A tryptophan on one helix, with leucines and a lysine close by, is the landmark of this site on an SCP2 domain-containing protein from Myxococcia. All structures here are computed, and each gain or loss in binding reflects a model's assessment of the variant's interface, not a measurement.

Target: MDVASLPAVITPALFFEKMLIEWAEEIFTPPPLIEEVKFAIQIDLVGDEGGMWSLHFDLGDVECQTSPAMRPLLAFKGHSDAWMTTSGQWLKEFAQKIEDAGGPEDFIEQLIEKERQQGHPEIRLTDDILQALLQHPTMFAFTLKDYEGQDMHLLMGLWCTDFSKSPDITVTLDGETLRALRDQTLHPLSAWKQKKILVEGNLNLGLKLAKILRP

Starting minibinder: MKSFSDLSDEEKEELLELFFVMALYYLLIGGDFNEDDLSEWADYLDEYFDDDDEDAEKARNLRSYLYYFYRWMNDDDDDFDDFFDDDDDDDD

Residues numbered above 100 below belong to the target, and the rest to the binder. Each round changes the parent sequence, the best design so far.

## Round 1

Problem: What does E17→F/L18→V/F19→L/F84→S do to the starting design?

Solution: The variant is predicted to bind much more weakly and cannot be placed reliably. In the parent sequence, helix 1 sets E17 against V199 and L203, L18 against W192, and F19 against L207, which loop residue F84 also touches. No single change can be blamed.

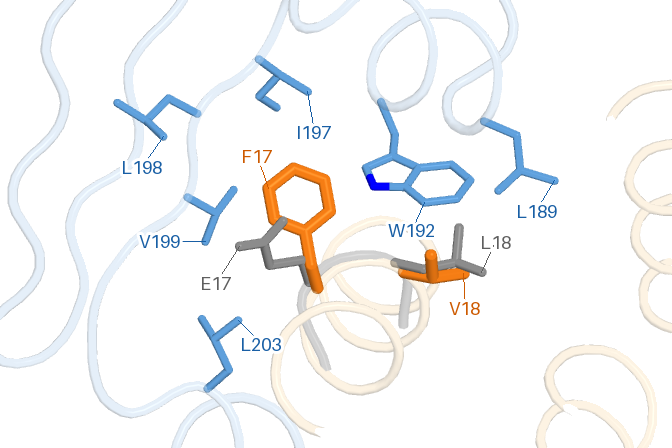
E17→F and L18→V near W192, V199 and L203, with old side chains gray, new ones orange and target residues blue. Throughout, dashed lines are the polar contacts of just the one model drawn; a bond that most other predictions lack is treated as absent in the text.

## Round 2

Problem: How does E17→L/L28→E/W41→Y/M73→E fare?

Solution: Predicted affinity is far lower, and the binding position is uncertain. L28 lay against L178 and L181, and helix 2's W41 covered H187, P188 and L189, while M73 only grazed R214. Putting a charge beside leucines and shrinking the ring could both be costly.

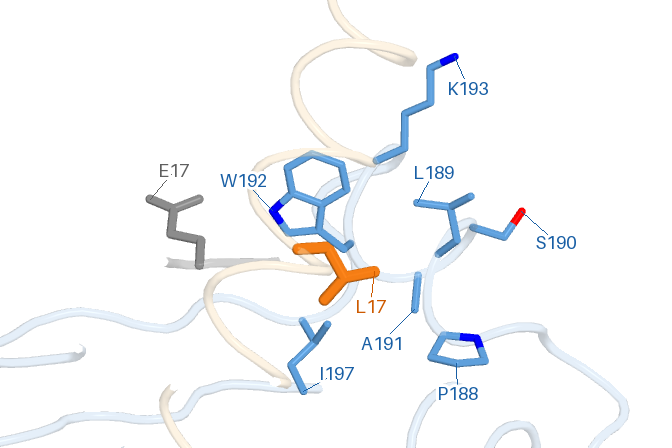
E17→L near W192 and I197, overlaid on the parent's pose.

## Round 3

Problem: What follows from W72→Q/F84→S?

Solution: This pair is predicted to bind worse. On helix 3, Q72 keeps the backbone hydrogen bond to K211 but loses tryptophan's packing against L207 and K211. S84 also leaves L207, suggesting that small or polar replacements cover this leucine poorly.

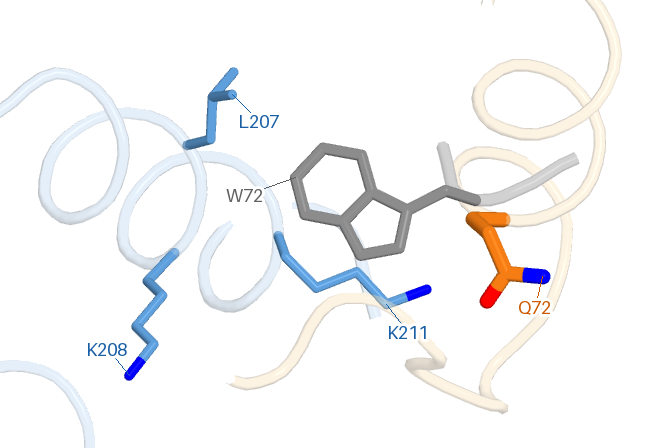
W72→Q beside L207, K208 and K211.

## Round 4

Problem: What is the effect of L24→V/D86→E?

Solution: Predicted affinity is lower. The shorter V24 on helix 1 no longer reaches V171, and the L28–L181 contact and D32–R214 salt bridge disappear. Position 86 has no lasting contact either way, so valine is the likelier cause.

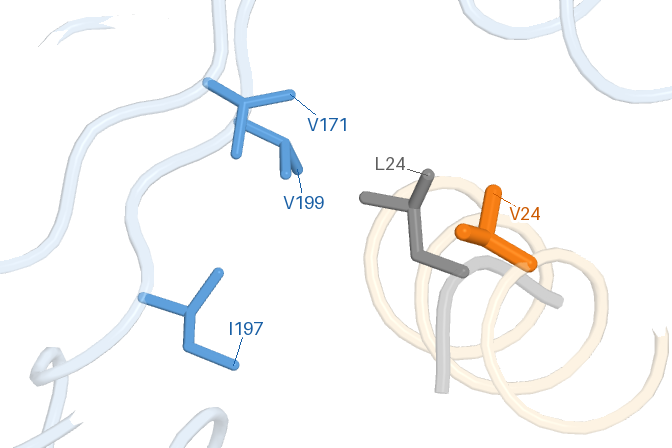
L24→V near V171, I197 and V199.

## Round 5

Problem: How does L16→A/Y25→A/W72→F/M73→K compare?

Solution: It is predicted to bind far worse, with no dependable placement. The alanines remove side chains that met L203 (L16) and L181 and P188 (Y25), probably sacrificing nonpolar contact. F72 offers L207 a smaller ring, and K73 may bring positive charge near R214.

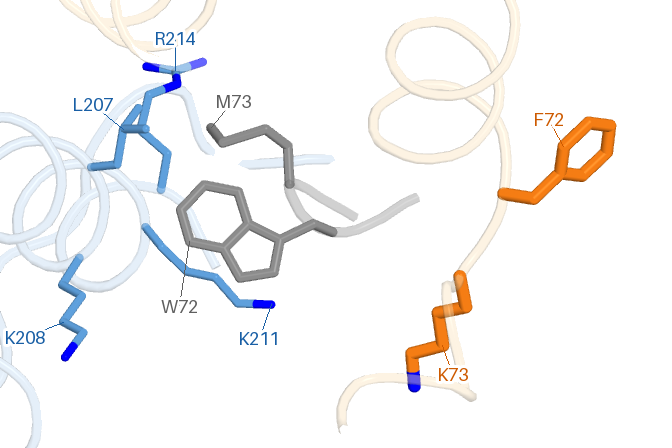
W72→F and M73→K near L207, K211 and R214, overlaid on the parent's pose.

## Round 6

Problem: What happens with F19→L/Y25→D/L28→A/W72→Y?

Solution: The design is predicted to bind more weakly. L19 still meets L207, but Y72 holds only K211. D25 keeps P188 without L181, and A28 loses both L178 and L181. Uncovering these leucines may explain the decline.

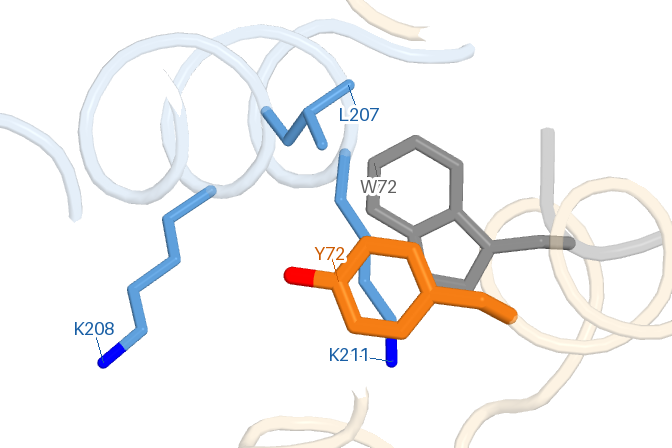
W72→Y alongside L207, K208 and K211.

## Round 7

Problem: Where does Y25→W/F69→A lead?

Solution: Predicted affinity is much lower. The binder shifts, W25 retains P188 but not L181, and A69 loses a marginal touch on L207. The larger ring may fit badly, or F69 may have supported the binder's own fold.

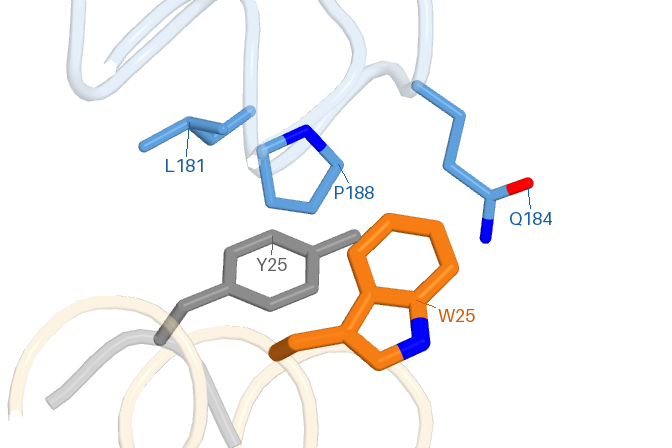
Y25→W near L181, Q184 and P188.

## Round 8

Problem: What does L18→V/V21→I/I29→R/W72→Y do?

Solution: The variant is predicted to bind more tightly and becomes the parent sequence, with all four changes. V18 still meets W192, and I21 brings an extra carbon to W192, I197 and V199, perhaps filling that nonpolar patch better. R29 only brushes Q184, where isoleucine packed. Y72 keeps tryptophan's contacts and adds a hydrogen bond to the K208 backbone. L27 gains A210 and L213, though L24–V171 and L28–L181 packing is lost. The credit cannot be divided.

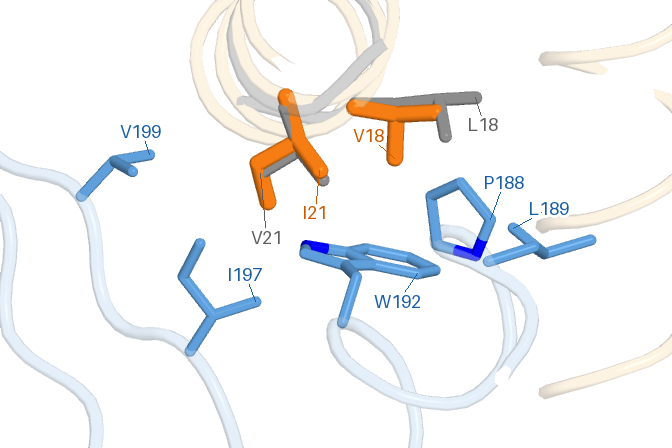
V21→I and L18→V beside W192, I197 and V199.

## Round 9

Problem: How does Y48→E/Y68→R fare?

Solution: It is predicted to bind better, and both changes enter the parent sequence. On helix 2, E48 trades tyrosine's packing on S190 and K193 for a backbone hydrogen bond to K193, whose charge may suit glutamate. Position 68 has no stable contact before or after. In the tail, F80 gains A132 and I212, and D82 pairs with K208 as two other salt bridges vanish, so the benefit may be indirect.

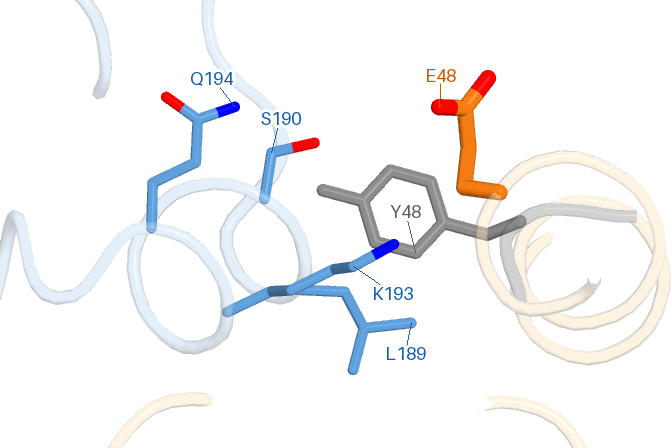
Y48→E beside S190, K193 and Q194.

## Round 10

Problem: What comes of L24→F/G31→N?

Solution: Predicted affinity is essentially unchanged, and the parent sequence stays. L24 only grazed V171, whereas F24 rests on G206 and A210. Loop residue N31 skims Q118 and P215, and F80 loses A132. Extra contact need not bring a net gain.

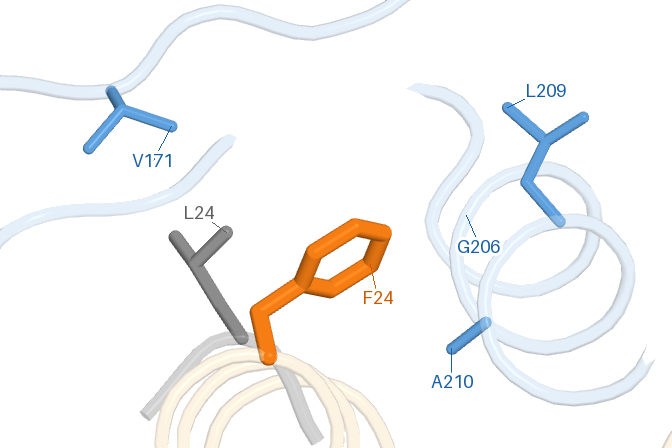
L24→F among V171, G206 and A210.

## Round 11

Problem: What is the effect of V18→M/D82→S?

Solution: The pair is predicted to bind worse. M18 reaches L189 as well as W192, but S82 gives up aspartate's packing on N204 and K208 and its salt bridge to K208. The E17–W192 hydrogen bond and D55–K193 salt bridge also go. Lost charge pairing may outweigh methionine's reach.

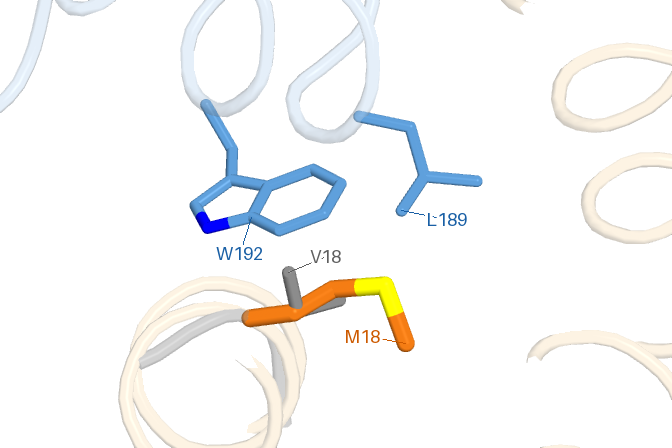
V18→M against L189 and W192.

## Round 12

Problem: How does E14→L/L24→E/D55→L/F80→N compare?

Solution: Predicted affinity is far lower, and no reliable arrangement emerges. E14 had rested on W192. L55 cannot form aspartate's salt bridge to K193, N80 removes the ring from A132 and I212, and E24 puts charge near nonpolar V171. Any of these could contribute.

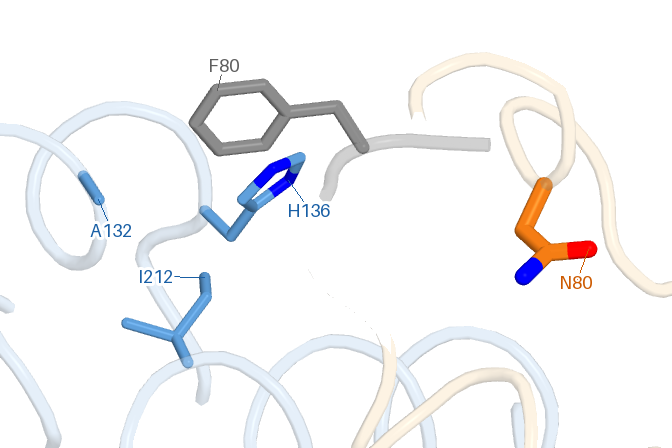
F80→N near A132, H136 and I212, overlaid on the parent's pose.

## Round 13

Problem: What happens with Y25→D/D32→S?

Solution: This design is predicted to bind more weakly. D25 still touches P188, though a carboxylate probably suits proline less than an aromatic ring does. S32 loses faint contacts with H120 and P215. Elsewhere, I21 leaves I197, and F49 leaves L189 and W192.

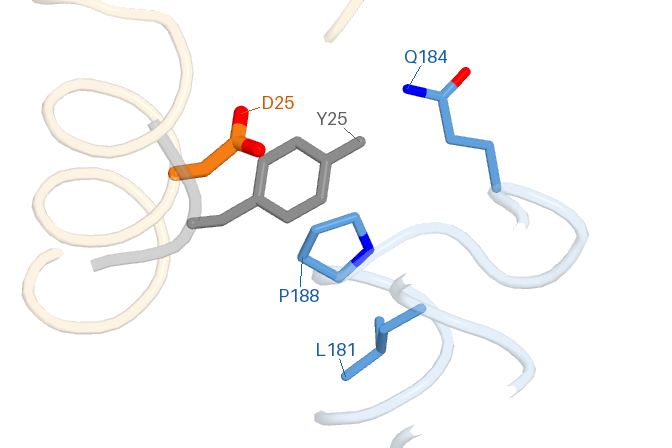
Y25→D near L181, Q184 and P188.

## Round 14

Problem: What follows from F19→K/I21→Y/L27→R/D75→T?

Solution: The variant is predicted to bind much worse, and its position is unresolved. Charges replace the nonpolar side chains that met L207 (F19) and A210 and L213 (L27). Tyrosine may crowd I21's place by W192, I197 and V199. D75 had only brushed K211.

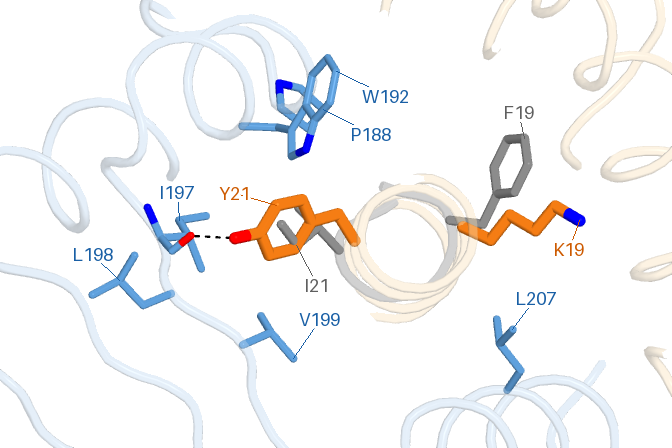
I21→Y and F19→K near W192, I197, V199 and L207.

## Round 15

Problem: Where does F20→S/L24→V/K58→L/F83→I lead?

Solution: Predicted affinity is lower. On helix 1, F20 nestled among I169, V199, L203 and G206, a space that serine probably leaves underfilled. V24 has no lasting contact, I83 only skims the L207 that phenylalanine covered, and L58 keeps lysine's contact with W192.

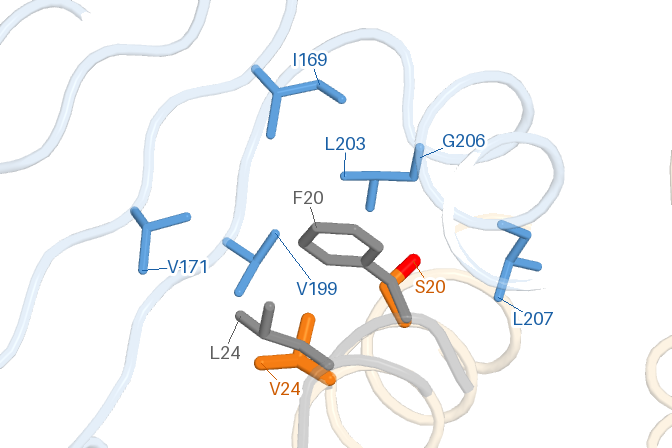
F20→S and L24→V near I169, V171, V199, L203 and G206.

## What the target asks for

The best design, from round 9, carries L18→V/V21→I/I29→R/Y48→E/Y68→R/W72→Y. It is predicted to bind more tightly than the start, with a confidently modelled interface.

Final sequence: MKSFSDLSDEEKEELLEVFFIMALYYLLRGGDFNEDDLSEWADYLDEEFDDDDEDAEKARNLRSYLYRFYRYMNDDDDDFDDFFDDDDDDDD

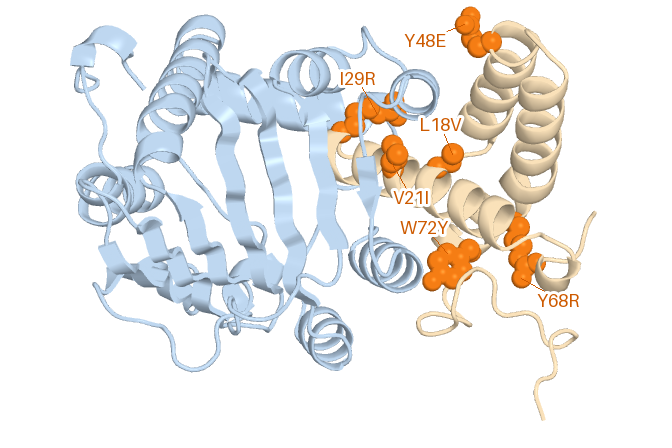
The final complex, with the target pale blue, the binder pale orange and side chains that differ from the start as orange spheres.

The predictions favor a nonpolar face on helix 1: compact V18 and I21 at W192, aromatic F20 by V199 and L203, Y25 on P188, and L27 on A210 and L213. More rings cover H187 to L189 (W41, Y44), L207 (F19, Y72, F83) and I212 (F80). Acidic D51 and D55 pair with K193, and D82 with K208.

Although the changes came in groups, the predictions argue against shrinking the interface rings to small polar residues, placing charge on the nonpolar patches, using valine at 24, or removing the lysines' acidic partners.